Designing a minibinder for Aeropyrum ribonuclease P protein component 2

The target was ribonuclease P protein component 2 from Aeropyrum.

Target sequence: MRLRRLAGRRPRRRYVAFEVLSLDGPPPGKGEFEEALRGVYLKAFGAESLALARPRIVYYEEESGRGVVAVVRDYRYHILAALGLVRMAGGRRVLVVPLRTSGTVKGALRAFRSPGAPGRGGV

Starting binder sequence: REEERFERLMERLERYKGRMQDFMGEMVRGFYELMKRSGRRDDDERREFEQLFELILNRRRENFDDFMELVQRRQRRHEER

Folding the sequences together gives this model.
């Protein structure tokens, strides 16, 4: 079995931070985007790859289209490709821009780091 | 509202243009690393992998180019107003 060496080991994950740019209107919702991403992945790489890669959106801001997708490490390049293949999500034309790959969610979220945003107005 | 959203889109596209190219290069290198690591020297498997990879790279480039053309069309309409 070609994939047997992945079986029986704890899957190591990678996290890819990305932003969804919408041509018109707001970004798609999390579920709409996740469906689109799985669809293009399936078309490009097939069901076996999708089942082994186990992509999962672990962070998503619907206001900005910023998100993080988790994937099994050996499939990190497949998910990078799939992100770039998304054309439509939730009936909207989009372009997905990968921003950072990390071994942790915290590391991936650094792609969205605000410049020292102030607590100034707390008064 | 629609104008402000479009202006922000243009700014983000300009900022992210280099990152799109960087990740394309990372993907190319990554696929070669996976192929080498598998230890596969079967010419048919290698050829199939290369063909799939080229198809995916072309489709990603087409997606980006199509999106940019749509943005430019909207920019023209916006400026005509």
């Amino acid at each position: 079995m070609r994939l047997r060496r992945l079986a029986g080991r704890r899957p190591r994950r990678r996290y890819v931070a990305f932003e969804v740019l919408s041509l018109d209107g707001p970004p798609p919702g999390k579920g709409e985007f996740e469906e689109a991403l799985r669809g293009v992945y399936l078309k490009a790489f097939g069901a076996e790859s999708l089942a082994l890669a186990r992509p999962r959106i672990v962070y998503y801001e619907e206001e900005s289209g910023r998100g993080v997708v988790a994937v099994v490490r050996d499939y990190r390049y497949h998910i990078l490709a799939a992100l770039g293949l998304v054309r439509m999500a939730g009936g909207r034309r989009v372009l997905v821009v990968p921003l950072r790959t990390s071994g942790t969610v915290k590391g991936a979220l650094r792609a969205f780091r605000s410049p020292g945003a102030p607590g100034r107005g707390g008064v | 509202r629609e104008e402000e959203r479009f202006e922000r889109l243009m700014e983000r596209l300009e900022r992210y243009k280099g990152r799109m190219q960087d990740f394309m290069g990372e993907m190319v290198r990554g696929f070669y690393e996976l192929m080498k690591r598998s230890g596969r020297r079967d010419d048919d498997e290698r050829r199939e992998f290369e063909q799939l990879f080229e198809l995916i790279l072309n489709r990603r480039r087409e997606n980006f180019d199509d999106f940019m053309e749509l943005v430019q069309r909207r920019q023209r309409r916006h400026e005509e107003r």

Every structure and binding outcome described here was predicted by computation, not measured.

The first candidate combined the binder mutations Arg60Leu and Phe67Leu, and predicted affinity fell sharply. Arg60 had hydrogen-bonded to the backbone of target Ala81, while Phe67 had nestled against target Leu21, Leu23 and residues 93–95. No reliable bound structure emerged, so the effects could not be separated. The starting design remained the current lead.

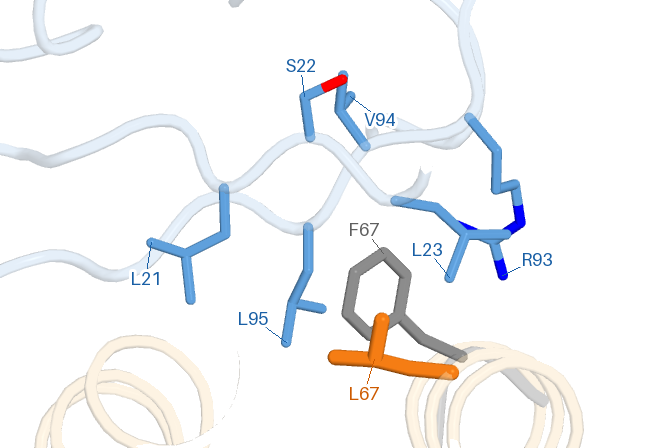
Phe67Leu laid onto the earlier pose near target Leu23, Arg93 and Leu95, with the old side chain gray, the new one orange and target residues blue. In every panel, a dashed line is a polar contact in that particular model; the text follows the consensus of the predictions, so the two can differ.

With Arg40Trp, Ile56Met and Val71Tyr, predicted binding was reduced. Met56 kept isoleucine's contact with target Phe45 and also reached Ala44, but the new aromatic rings found little to grip. Elsewhere, binder Leu34 left target Tyr77 and binder Arg60 left target Leu85, possibly outweighing the gain.

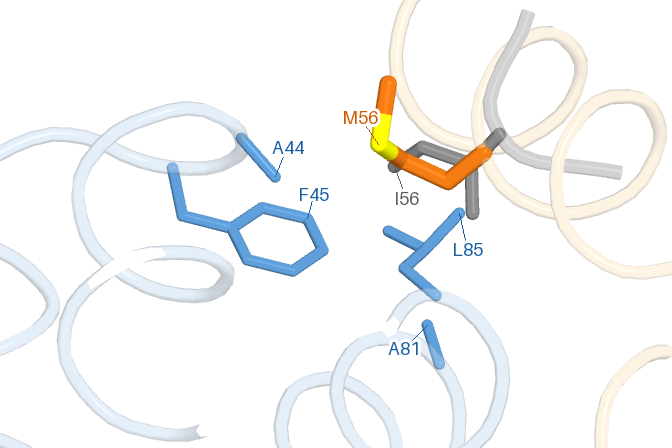
Ile56Met beside target Ala44 and Phe45.

Tyr16His, Phe23Ser and Arg59Glu together were predicted to be neutral. His16 preserved the hydrogen bond to target Glu19 but lost Leu21, and the small Ser23 gave up most of phenylalanine's packing around target Leu80 and Pro98. Glu59 settled against target Leu85, perhaps compensating. The current lead was kept.

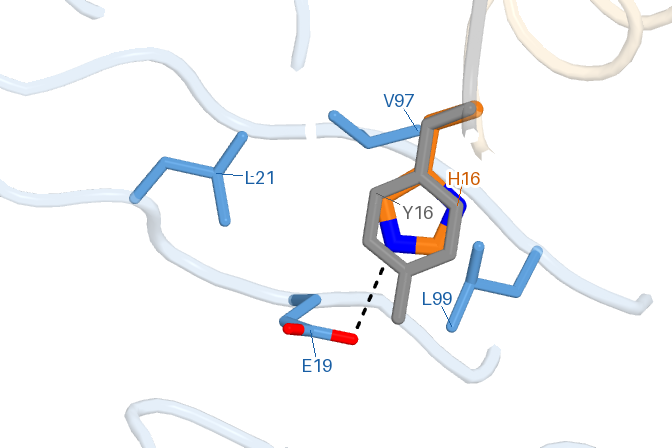
Tyr16His among target Glu19, Leu21, Val97 and Leu99.

Glu62Tyr with Arg74Ile was predicted to diminish binding greatly, and the complex could not be modelled with confidence. Glu62 had only grazed target Arg87, whereas Arg74 had formed a salt bridge with target Asp24 and a hydrogen bond to the Leu23 backbone. Isoleucine's side chain can do neither, making it the likelier cause.

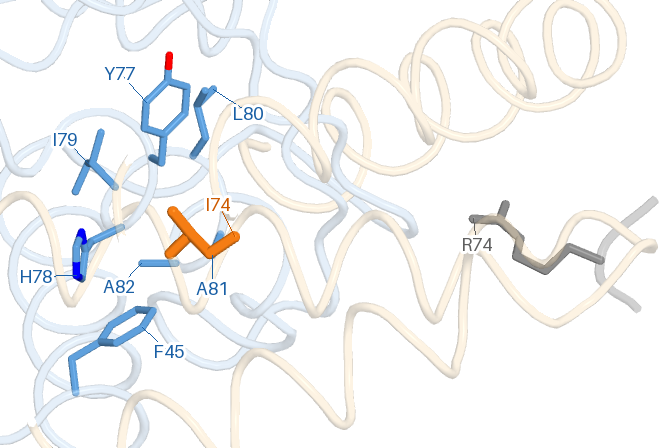
Arg74Ile laid onto the earlier pose, with target Phe45 and Tyr77 through Ala82 drawn.

The next candidate carried Leu9Gln and Phe67Ile. Predicted affinity decreased steeply, again without a dependable binding arrangement. Both original residues had covered target Leu21 and Leu23, so a polar amide and a smaller, branched side chain may have weakened the same hydrophobic patch from both helices.

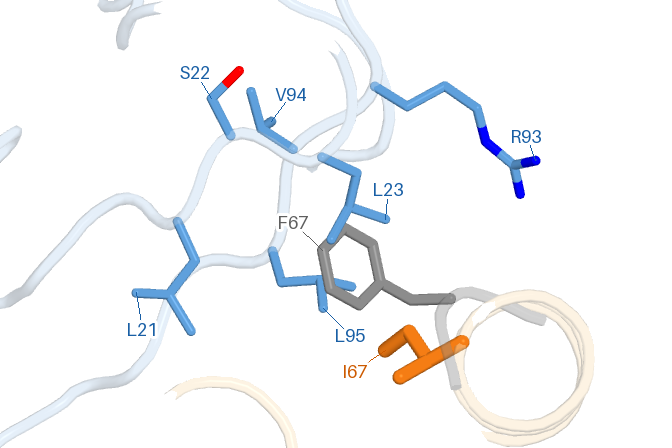
Phe67Ile near target Leu21, Leu23 and Leu95.

Phe23Val and Gly30Ala left predicted binding essentially unchanged, and neither was kept. Valine still met target Leu80 and Pro98 but no longer reached Leu99 or Arg100, while alanine's methyl group packed against target Tyr77. Binder position 23 thus appeared to tolerate a smaller residue.

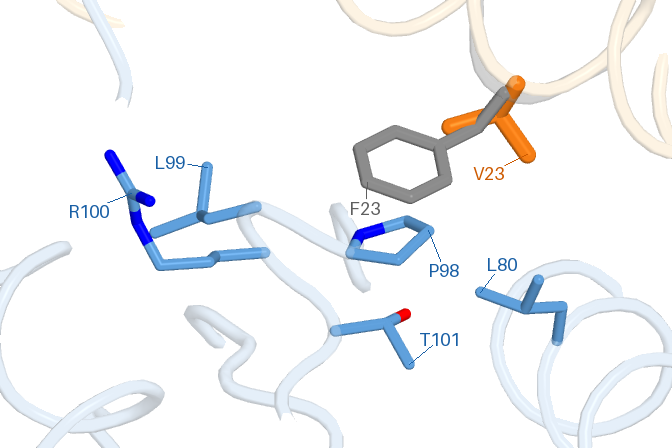
Phe23Val beside target Leu80 and Pro98.

Leu9Phe plus Leu52Phe was predicted to be deleterious. Phe9 retained target Leu21 but lost Leu23, and Phe52 merely brushed target Ala44 where leucine had rested on Phe45. Binder Arg5 also parted from target Gly25. The rigid rings apparently fitted less well than the leucines.

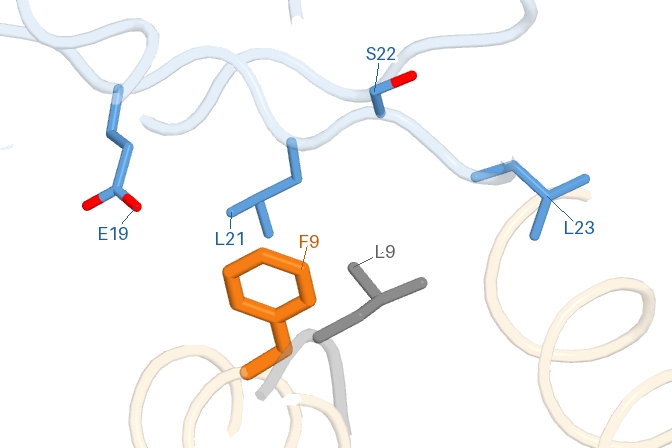
Leu9Phe beside target Leu21 and Leu23.

With Arg12Lys, Glu26Lys and Asp42Ser, predicted affinity rose, and this candidate became the current lead. Lys12 preserved the salt bridge to target Glu19 and the packing on Leu21. Lys26, like the glutamate, touched the target only lightly, and loop position 42 still had no stable contact. Binder Phe23 gained target Thr101, but the contacts did not reveal which mutation mattered.

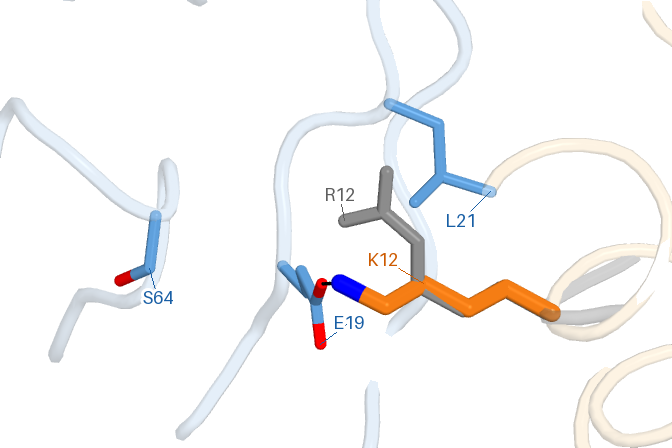
Arg12Lys beside target Glu19 and Leu21.

Introducing Phe67Tyr and Val71Tyr greatly reduced predicted binding. Tyr67 kept phenylalanine's neighbors, and Tyr71 packed on target Leu23, which valine had hardly reached. Binder Phe23 lost target Thr101 and binder Leu34 lost target Tyr77, but these changes hardly explained so large a drop. Burying a hydroxyl at position 67 may have been costly.

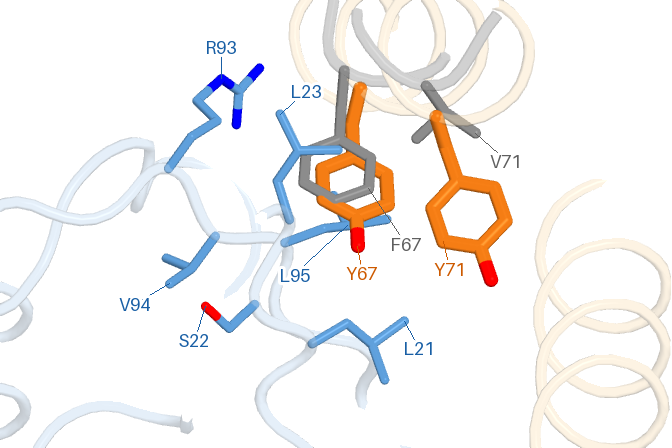
Phe67Tyr and Val71Tyr near target Leu23, Arg93 and Leu95.

For Arg5Ser with Leu70Phe, predicted affinity fell a long way. Serine lacked arginine's reach to target Gly25, while Phe70 met target Leu23 and Arg93 as leucine had. Binder Arg60 lost its packing on target Ala81 and Leu85, suggesting that the second helix had shifted.

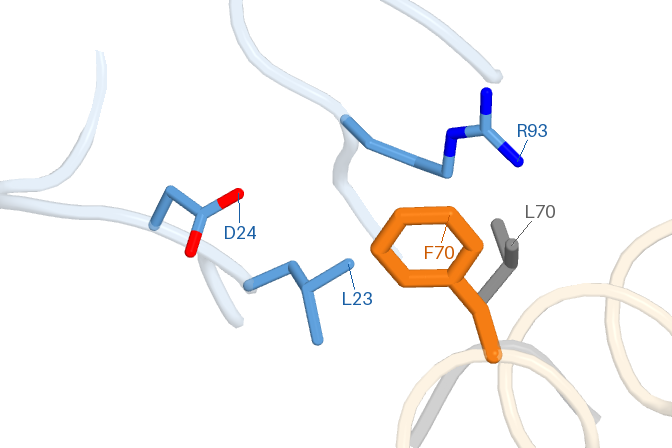
Leu70Phe beside target Leu23, Asp24 and Arg93.

A candidate with Arg5Gln, Lys12Arg and Glu33Ser was predicted to diminish binding. Gln5 let go of target Gly25. The restored Arg12 kept the salt bridge to target Glu19 but lacked lysine's packing on Glu19 and Leu21, and position 33 had no lasting contact either way. Either loss on the first helix could have contributed.

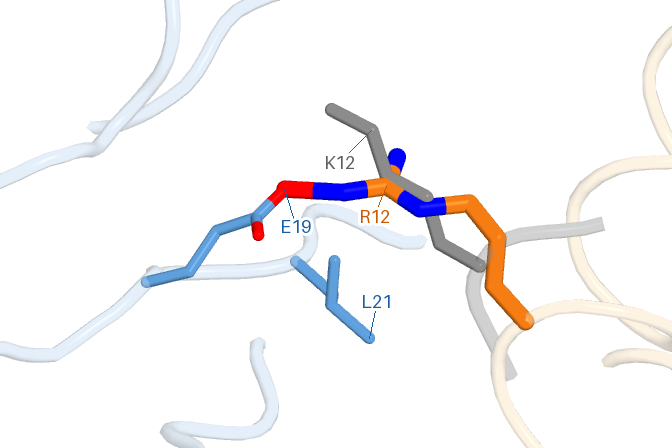
Lys12Arg beside target Glu19 and Leu21.

Arg19Leu and Asn63Ile were predicted to be strongly deleterious. Asn63 had hydrogen-bonded to target Arg93 and to the backbone of Gly84 and Val86. Isoleucine, having no amide, replaced that network with packing on target Leu95, probably the larger cost. Leu19 also had little hold on target Leu99, where arginine had lain.

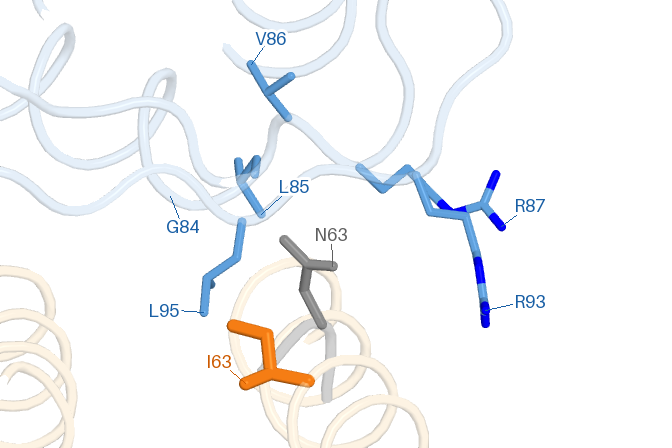
Asn63Ile among target Gly84, Val86, Arg93 and Leu95.

Predicted affinity decreased when Arg19Glu was paired with Leu70Phe. The shorter, acidic side chain lost target Leu99, and Phe70 again added no partner beyond target Leu23 and Arg93. Both candidates containing Phe70 had fared poorly, hinting that leucine suited the site better, although neither tested it alone.

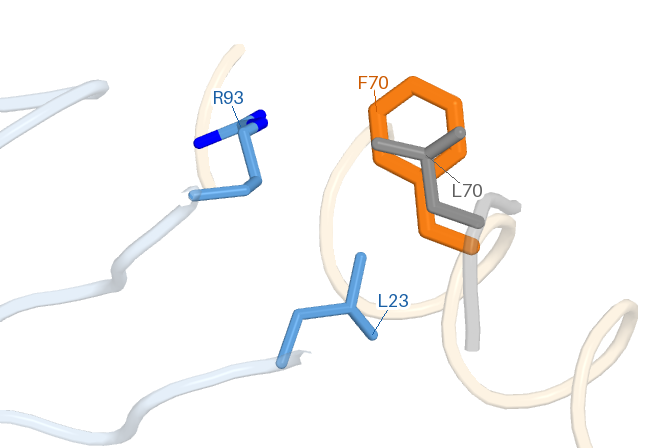
Leu70Phe beside target Leu23 and Arg93.

Combining Tyr16Arg, Phe67Trp and Leu70Tyr sharply reduced predicted binding and yielded no trustworthy complex. Tyr16 had both hydrogen-bonded to target Glu19 and covered Leu21, Val97 and Leu99, a dual role arginine might fill poorly. The larger rings at 67 and 70 may also have crowded target Leu23 and Arg93.

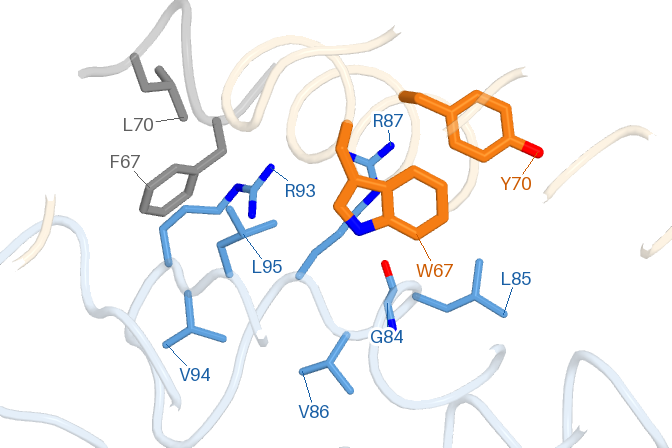
Phe67Trp and Leu70Tyr laid onto the earlier pose, with target Arg87, Arg93 and Leu95 drawn.

With Glu2Met and Leu13Trp, predicted affinity fell. Position 2 had no steady partner before or after. Trp13 contacted target Leu95 instead of Leu21, while binder Phe64 lost Leu95, so the bulky indole seemed to displace an existing contact.

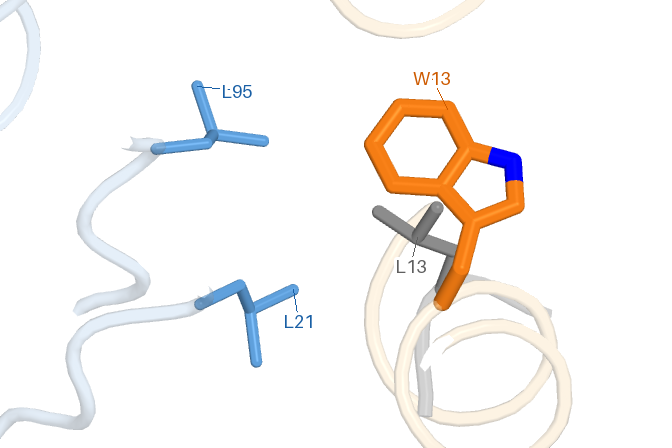
Leu13Trp near target Leu21 and Leu95.

Met20Glu together with Met27His was predicted to be neutral, leaving the current lead in place. Glu20 gave up methionine's packing on target Val97, and His27 kept target Leu80 while trading Ala81 for Tyr77. Binder Phe53 gained target Phe45 and Tyr77, which may have offset the losses.

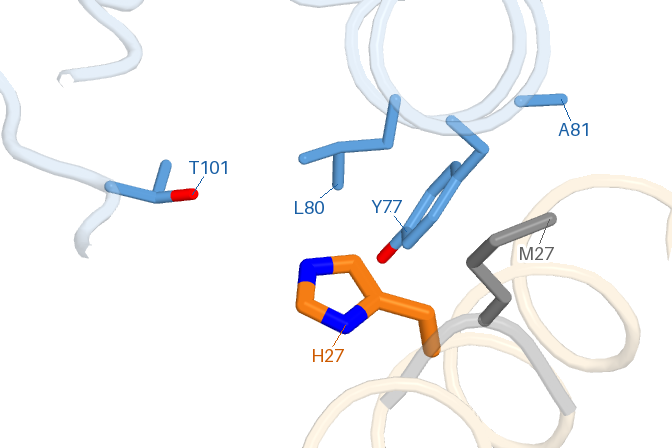
Met27His beside target Tyr77, Leu80 and Ala81.

Predicted binding was reduced by Arg5Thr and Arg19Val. Thr5 lost target Gly25, and Val19 only skimmed target Leu99 and its surroundings. As with the earlier replacements at these positions, shorter side chains seemed unable to match arginine's reach.

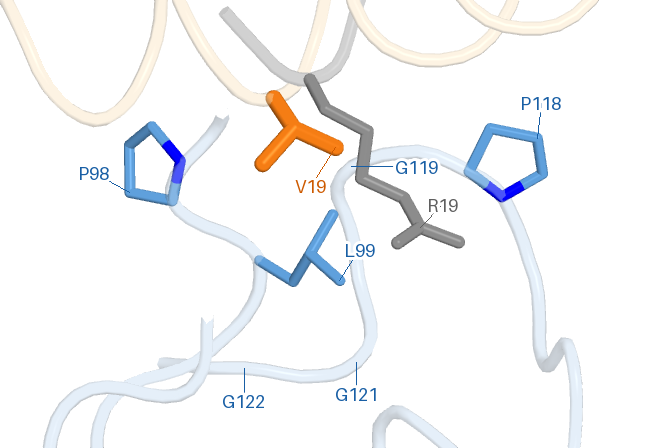
Arg19Val near target Pro98, Leu99 and Pro118.

Glu7Gln with Arg60Leu was predicted to boost binding greatly, and this candidate became the current lead. Position 7 made no steady contact in either form. Leu60 lost target Ala81 but kept Gly84 and Leu85, and removing a charge from this nonpolar surface plausibly helped, though the mutation was not isolated. Binder Phe23 gained target Gly84, and binder Lys26 now packed on target Tyr77 and Leu80. Since Arg60Leu had also been in the first candidate, that earlier drop probably owed more to Phe67Leu.

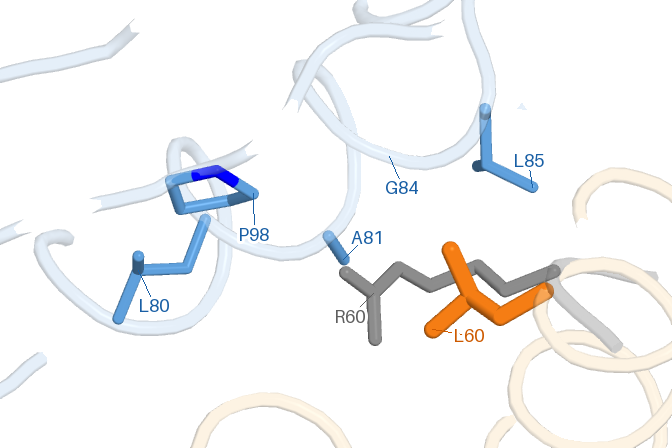
Arg60Leu near target Ala81, Gly84 and Leu85.

That candidate was the best overall, carrying Glu7Gln, Arg12Lys, Glu26Lys, Asp42Ser and Arg60Leu. Its interface was modelled with confidence, and predicted binding was greatly improved over the start.

Final binder sequence: REEERFQRLMEKLERYKGRMQDFMGKMVRGFYELMKRSGRRSDDERREFEQLFELILNRLRENFDDFMELVQRRQRRHEER

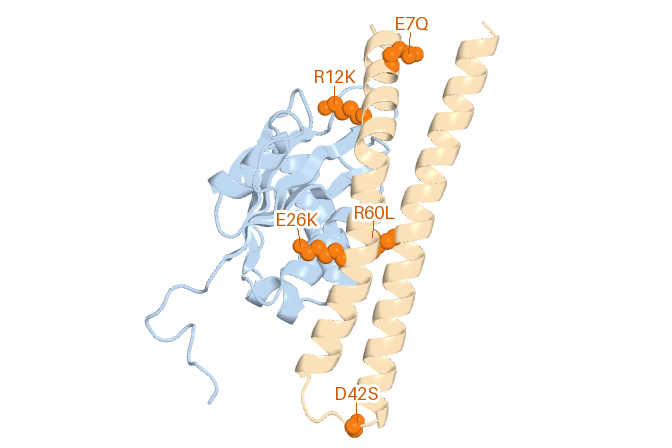
The final complex, with the target pale blue, the binder pale orange and side chains that differ from the start as orange spheres.

The predictions favored a closely fitted hydrophobic interface held by specific polar contacts. On the binder's first helix, that meant leucines at 9 and 13 against target Leu21, lysine at 12 and a hydrogen-bonding ring at 16 facing target Glu19, and long arginines at 5 and 19. On the second, it meant Leu60 over target Gly84 and Leu85, Asn63 bonding to the neighboring backbone, and Phe67 and Leu70 against target Leu23 and Arg93. Binder Asp66 and Arg74 supplied salt bridges to target Arg87 and Asp24. Binder positions 20, 23 and 27 appeared more forgiving.

Because mutations were always tested in combination, these preferences remained inferences. The predictions argued against any tested replacement of binder Phe67, bulkier rings in place of its interface leucines, shorter side chains at 5 and 19, and nonpolar residues at 63 and 74.